Designing a minibinder against an AlpA family regulator

The target is a bacterial transcriptional regulator of the AlpA family, possibly just one domain of it. The binder is a 90-residue miniprotein.

Target sequence: MNSEPWVTAEDVAQHLGVAKDTVYRWRERKALPAHRVGRLWKFQLSEVDDWVRSGGADEESTGPDKKEFSRR

Starting binder: SSEREERERRRREYRELRREDGRNRKRRFFERKAGKRFSPEKIEELERKARELEEREFDRMMRNGEMPSLDAVELKLARNRLKVLDEAEQ

Structure prediction before any mutation:
């Protein structure tokens, strides 16, 4: 149940201690969890934290070293 | 040839990321997230721990010849900071 407030990319950057451009790149390249609201991206900090802890869980495909399933 | 140039470019970008990370985070991460819950001395300790982890990870990557993307490096740094904070909050 998501009762958290929606925050902006700037809030995410401050929350994680990274540059705002980094948040945009993560959204684009690492599928940082985000939701489109009108022309803006909105975030929930709990989702972002979980994604960070998992090392970019959205594309788990990376699993940082892949576990090399793809080679077969 | 171009592969060597790509490695050198990524190393330079990583160093710039570390410098830019400090400039873009004029407020310290732990001060913002835990300033009311921890003393300033404790916050300095958490920042030191996070920096130590960052330095070890960077040294390991360079020693192993790894060329992770800047996004992967920055994500690891953010994860390390969250880990240090979680451990401090128990």
């Amino acid at each position: 149940m998501n009762s958290e407030p929606w925050v902006t990319a700037e809030d995410v950057a401050q929350h994680l201690g990274v540059a705002k451009d980094t948040v945009y790149r993560w959204r684009e390249r690492k599928a940082l969890p985000a939701h489109r609201v009108g022309r803006l991206w909105k975030f929930q900090l709990s989702e972002v934290d979980d994604w960070v802890r998992s090392g970019g869980a959205d594309e788990e495909s990376t699993g940082p070293d892949k576990k090399e399933f793809s080679r077969r | 040839s171009s592969e060597r140039e790509e490695r050198e470019r990524r190393r330079r970008e990583y160093r710039e990321l570390r410098r830019e990370d400090g400039r873009n985070r004029k407020r310290r991460f732990f001060e913002r997230k835990a300033g009311k819950r921890f003393s300033p001395e404790k916050i300095e300790e958490l920042e030191r721990k996070a920096r130590e982890l960052e330095e070890r990870e960077f040294d390991r990557m360079m020693r192993n010849g790894e060329m992770p993307s800047l996004d992967a490096v920055e994500l690891k740094l953010a994860r390390n900071r969250l880990k240090v904070l979680d451990e401090a909050e128990q």

The target site is mostly helical, spanning Gln14 to Lys30 and Asp49 to Gly56, with loops at Gly17 to Ala19 and at Gly55 and Gly56. At the start, Leu75, Ala78, Arg79 and Leu82 on the binder's fourth helix all rest against the target's Val52. Every structure and outcome here is computed rather than measured. Each design adds binder mutations to the best design so far and is compared with it.

Does Phe29→Glu/Leu75→Phe hurt or help binding?

Result: It is predicted to hurt. Glu29, on the second helix, only grazes the target. Phe75 reaches beyond the target's Val52 to Trp26, Trp51, Gly55 and Ala57, and the binder shifts position. The wider contact does not explain the loss, and the starting design stays.

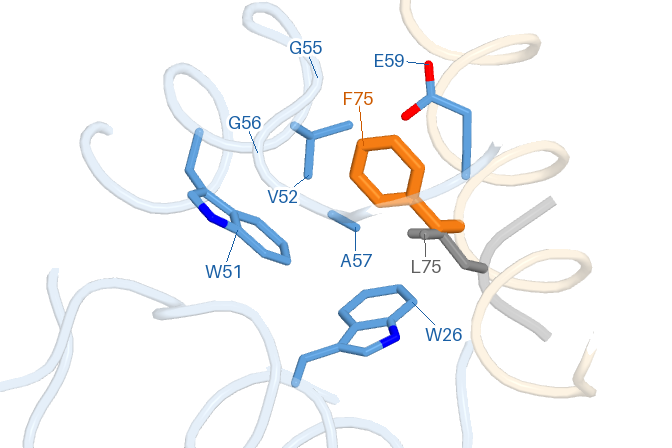
Leu75→Phe near the target's Trp26, Trp51 and Val52, with the old side chain gray, the new one orange and target residues blue. Here and below, any dashes link polar atoms that lie close in one sampled model; the text follows the consensus of the predictions, so the two can differ.

Would Phe29→Tyr/Ala72→Trp hurt the binder's grip?

Result: Yes, predicted binding is far weaker. Neither original residue has a steady target contact, and the variant has no reliable pose, so the cause cannot be traced. Both mutations are dropped.

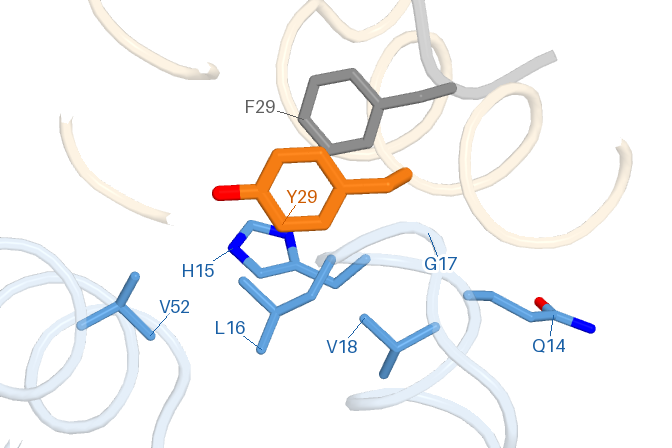
Phe29→Tyr laid onto the earlier pose, near the target's Gln14, His15 and Leu16.

What happens if we go with Asp71→Glu/Asp86→Tyr?

Result: Predicted binding gets much weaker. Neither of these fourth-helix aspartates touches the target steadily, and the variant cannot be placed with confidence. With no contacts to explain the loss, we keep the starting design.

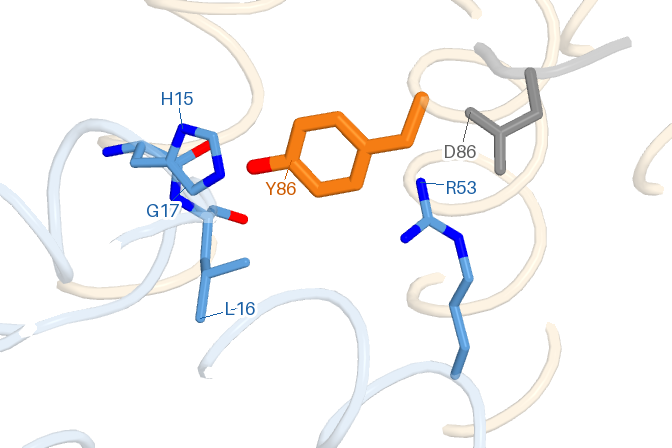
Asp86→Tyr laid onto the earlier pose, near the target's His15, Leu16 and Arg53.

Good or bad for binding: Ala72→Glu/Leu82→His?

Result: Good, by prediction. Glu72 forms a salt bridge with the target's Lys30, where alanine had no steady contact. His82 keeps leucine's contact with the target's Val52, adds Arg53 and hydrogen-bonds to Asp49. The pose shifts, and the second helix joins in: the binder's Arg25 meets the target's Val18 and Ala19, and its Lys33 pairs with Asp49. Either mutation could be responsible, and this becomes the best design so far.

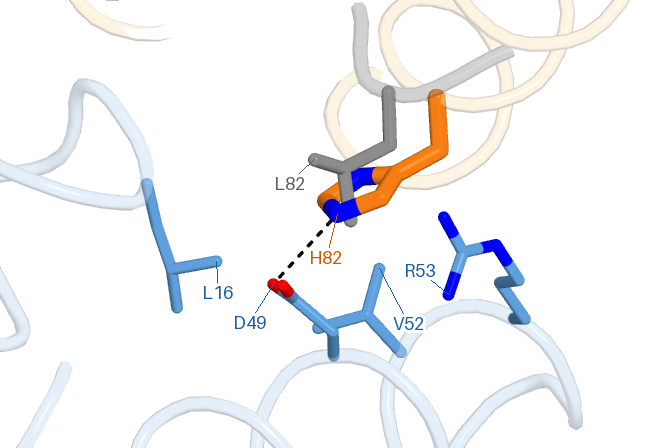
Leu82→His beside the target's Asp49, Val52 and Arg53.

Does Asp71→Glu/Asp86→Gln hurt or help?

Result: It hurts badly in the prediction. In the new pose, Asp71 forms salt bridges with the target's Arg25 and Arg29, and Asp86 with its Arg53. Glu71 keeps the charge and a backbone hydrogen bond to the target's Trp26, but loses the salt bridges, perhaps because it is too long. Neutral Gln86 hardly reaches Arg53. Losing these charge pairs probably explains the drop, and both aspartates stay.

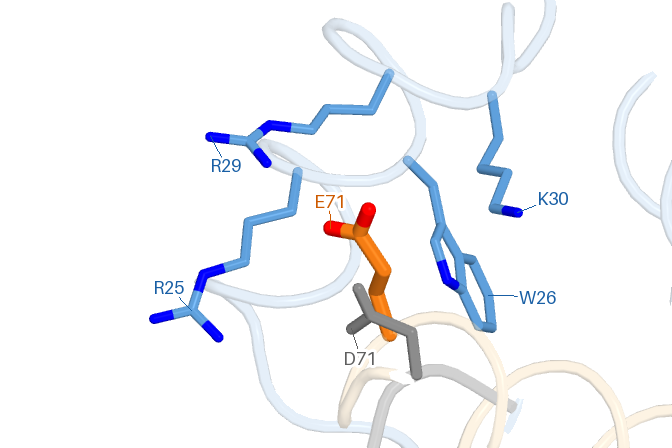
Asp71→Glu among the target's Arg25, Trp26, Arg29 and Lys30.

Would Lys33→Asn/Arg79→Lys hurt the grip?

Result: No, it is expected to improve it. Lys33 touches the target's His15 and pairs with Asp49. Asn33 gives up that salt bridge but hydrogen-bonds to both the side chain and backbone of His15, which a short amide may suit well. Lys79 lies against the target's Arg53, where arginine lay against Val52 and Gly55. The two effects cannot be separated, and both mutations carry forward.

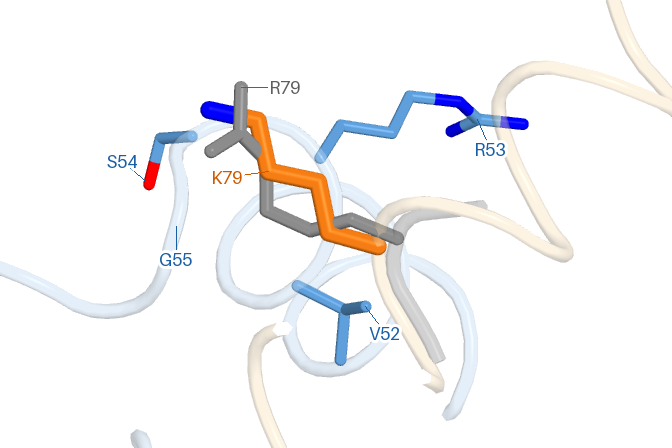
Arg79→Lys beside the target's Val52, Arg53 and Gly55.

What happens with Arg19→Gly/His82→Leu?

Result: Predicted binding improves. Binder position 19 lies in a loop and has no steady target contact either way. Leu82 gives up histidine's hydrogen bond to the target's Asp49 and its contact with Arg53, but still packs against Asp49 and Val52. The binder's Arg25 also regains contact with the target's Ala19, and Glu74 meets Val18. Leucine may suit the nonpolar Val52, or glycine may help indirectly. This is now the best design so far.

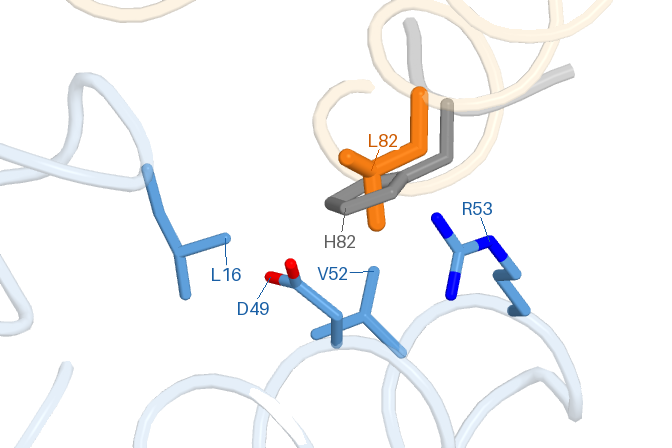
His82→Leu beside the target's Leu16, Asp49, Val52 and Arg53.

Good or bad: Lys79→His/Asp86→Glu?

Result: Neither, as modelled. His79 keeps lysine's contact with the target's Arg53, adds a hydrogen bond to its backbone and touches Val52. Glu86 preserves the salt bridge with Arg53, suggesting that charge matters more than length here. With no clear gain, neither mutation is kept.

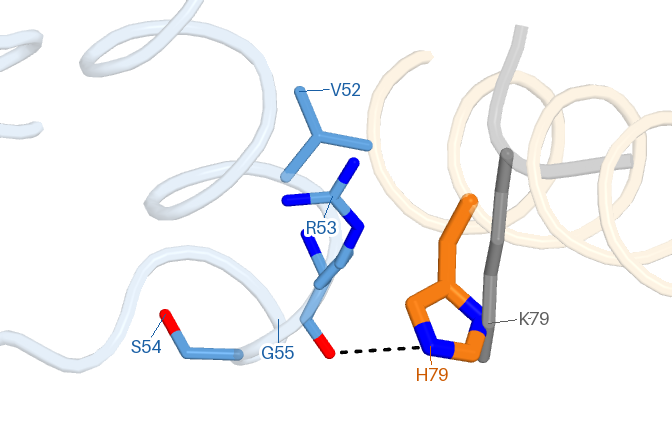
Lys79→His beside the target's Val52, Arg53 and Ser54.

Does Phe29→Asn/Arg81→Tyr hurt or help?

Result: It is predicted to hurt greatly. Phe29 now packs against the target's Leu16, and Asn29 trades that for a hydrogen bond to the Gln14 backbone. Arg81 hydrogen-bonds to the backbone of the target's Leu16 and Gly17, while Tyr81 only brushes the surface. The binder's Arg32 also loses its bond to Gln14. Any of these losses could matter, and the design is set aside.

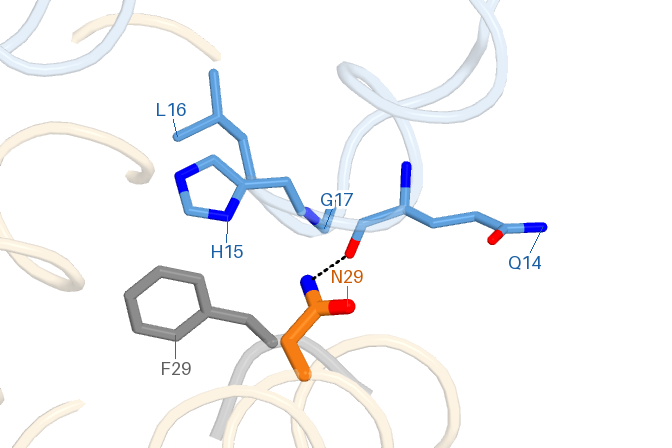
Phe29→Asn near the target's Gln14, His15 and Leu16.

Would Leu75→Phe/Arg81→Gln hurt the grip?

Result: Yes, it should weaken binding, by prediction. Leu75 sits against the target's Trp26, Trp51, Val52 and Gly55. Phe75 keeps these and adds Lys30. The shorter, neutral Gln81 holds the backbone bond to the target's Leu16 but loses Gly17, and the binder's Lys79 leaves Arg53. Both designs with Phe75 fare worse, though each has a second mutation. Neither change is kept.

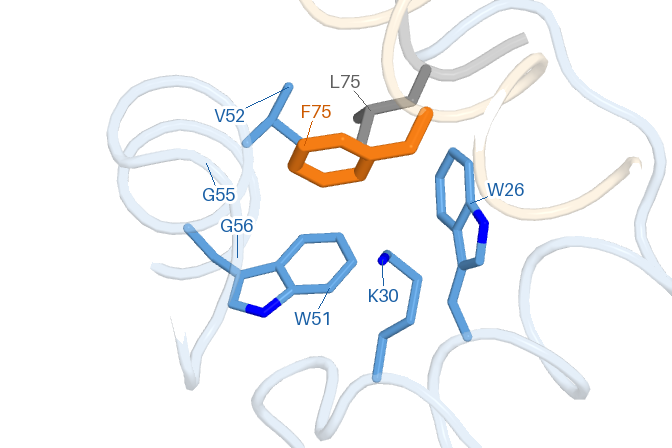
Leu75→Phe among the target's Trp26, Lys30, Trp51 and Val52.

What happens if we go with Glu74→Phe/Leu75→Ile?

Result: Modelled binding gets far weaker. Glu74 touches the target's Val18 and hydrogen-bonds to Thr22. Phe74 cannot make that bond and lies against Val18 and Trp26. Ile75 stays by both target tryptophans but exchanges Val52 for Lys30 and Gly56. The binder's Arg25 also loses the target's Val18 and Ala19. Either mutation could be at fault, and both are dropped.

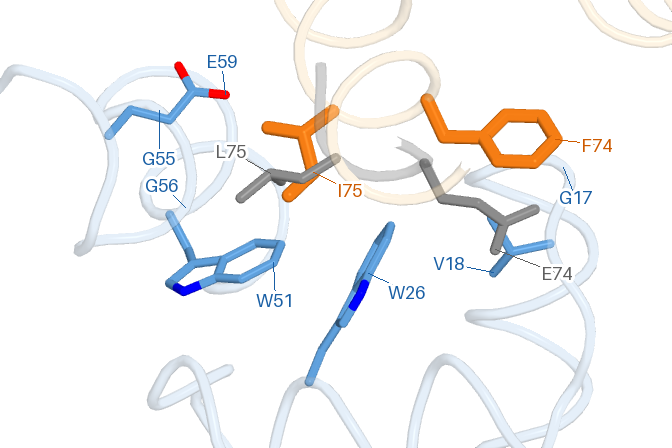
Glu74→Phe/Leu75→Ile near the target's Val18, Trp26 and Trp51.

Good or bad: Arg81→Trp/Asp86→Gln?

Result: Very bad, by prediction. Trp81 covers the target's Leu16 and Gly17 without arginine's hydrogen bonds to their backbone, and Gln86 again gives up the salt bridge with Arg53. Added bulk seems a poor substitute for these polar links, so Arg81 and Asp86 stay.

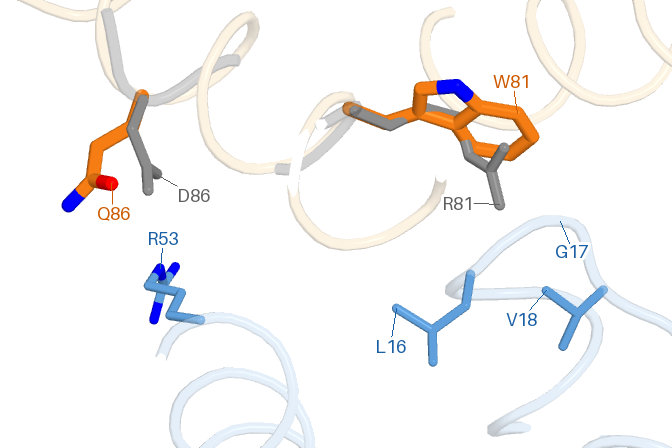
Arg81→Trp/Asp86→Gln near the target's Leu16, Gly17 and Arg53.

Does Leu75→Gln/Ala78→Pro hurt or help?

Result: It hurts severely in the prediction, and no trustworthy pose emerges. Glutamine puts a polar group where leucine met the target's tryptophans and Val52. Ala78 only skims the target's Trp26 and Val52, but proline tends to break helices and could distort the binder's fourth. Both explanations are inferences, and the design is discarded.

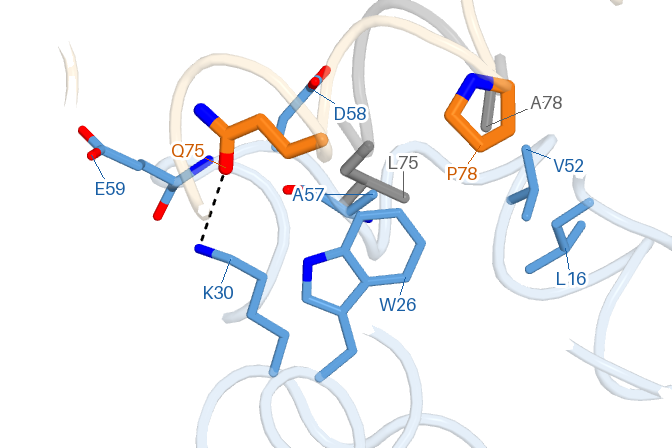
Leu75→Gln/Ala78→Pro near the target's Leu16, Trp26 and Val52.

Would Arg32→Lys/Leu82→Ile hurt the grip?

Result: No, predicted binding holds about steady. Lys32, on the second helix, still touches the target's Gln14 but loses arginine's hydrogen bond. Ile82 keeps leucine's contacts with the target's Asp49 and Val52 and adds Arg53. These similar side chains appear tolerated, but the best design so far is unchanged.

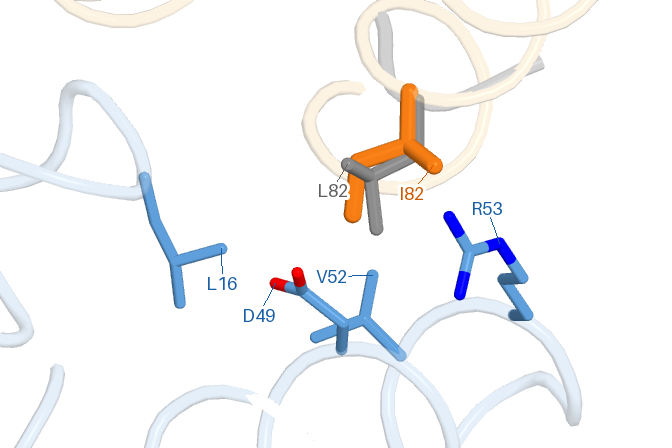
Leu82→Ile beside the target's Asp49, Val52 and Arg53.

What happens with Glu74→Tyr/Lys79→His?

Result: Predicted binding falls sharply. Tyr74 touches the target's Val18 and Thr22 without glutamate's hydrogen bond, and the binder's Arg25 loses the target's Ala19. His79 rests against Val52 and Arg53. Since His79 was tolerated alongside Glu86, Tyr74 is the likelier cause. Neither is kept.

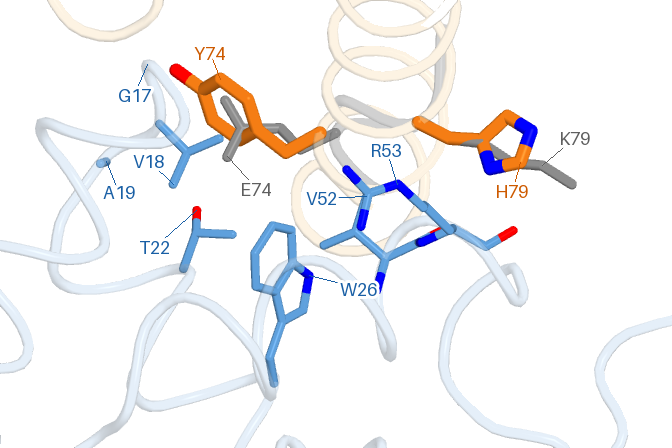
Glu74→Tyr/Lys79→His near the target's Val18, Thr22, Val52 and Arg53.

Good or bad: Glu74→Phe/Lys79→Gln?

Result: Bad, as modelled. Gln79 adds contact with the target's Val52 and a bond to the Arg53 backbone, but Phe74 again lacks the bond to Thr22. The binder's Arg25 trades the target's Val18 and Ala19 for a bond to the Gly17 backbone, and Arg32 loses its bond to Gln14. An aromatic ring at 74 may disturb the neighboring second helix. The design is set aside.

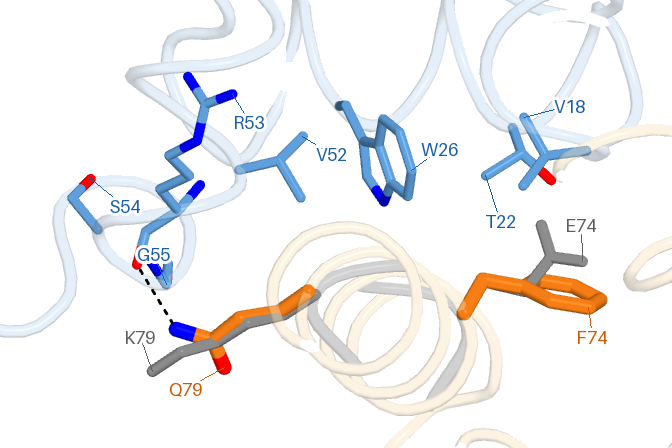
Glu74→Phe/Lys79→Gln near the target's Val18, Thr22, Val52 and Arg53.

Does Leu75→Ile/Leu82→Arg hurt or help?

Result: Neither, by prediction. Ile75 again exchanges the target's Val52 for Lys30 and Gly56. Arg82 also leaves Val52, gaining a salt bridge with the target's Asp49 and a hydrogen bond to His15, but sits close to the like-charged Arg53. Gains and losses may cancel. The result hints that Phe74 did the damage when paired with Ile75. Neither mutation is kept.

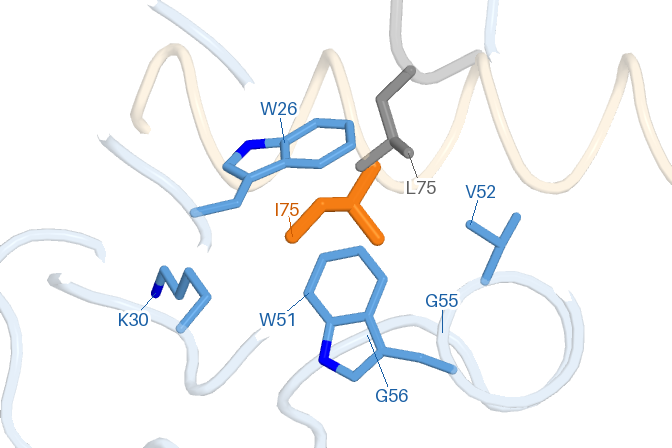
Leu75→Ile among the target's Trp26, Lys30, Trp51 and Gly56.

The best design overall is the one made by Arg19→Gly/His82→Leu. Relative to the start it carries Arg19→Gly/Lys33→Asn/Ala72→Glu/Arg79→Lys, with position 82 back at leucine. It is predicted to bind far better than the starting design, with a confidently modelled interface, although Glu72's salt bridge is not among its final contacts.

Final binder: SSEREERERRRREYRELRGEDGRNRKRRFFERNAGKRFSPEKIEELERKARELEEREFDRMMRNGEMPSLDEVELKLAKNRLKVLDEAEQ

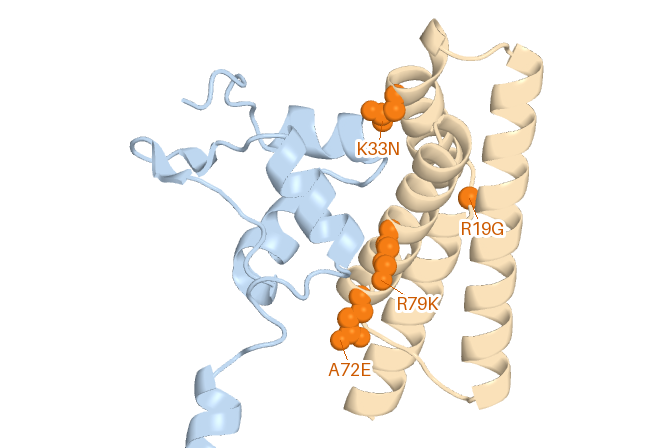
The final complex, with the target pale blue, the binder pale orange and side chains that differ from the start as orange spheres.

What does this target want? Since mutations come in pairs, single-position preferences are inferences. The predictions favor a nonpolar center on the binder's fourth helix: leucine at 75, or perhaps isoleucine, against the target's Trp26 and Trp51, and leucine at 82 by Val52, though 82 also tolerates isoleucine and arginine. Around this center they favor Asp71 facing the target's Arg25 and Arg29, Glu74 bonded to Thr22, Arg81 bonded to the Leu16 and Gly17 backbone, and an acid at 86 paired with Arg53. Lysine or histidine serves at 79. On the second helix, they favor the binder's Arg25 along the target's Gly17 to Ala19 loop, Phe29 against Leu16, arginine or lysine at 32 by Gln14, and Asn33 bonded to His15.

The predictions argue against aromatic rings at 74, 75 or 81, glutamate at 71, a neutral residue at 86, small polar replacements for Phe29, and glutamine at 75 together with proline at 78. Touching more of the target does not by itself improve predicted binding, so keep the well-placed hydrogen bonds and charge pairs around the nonpolar center.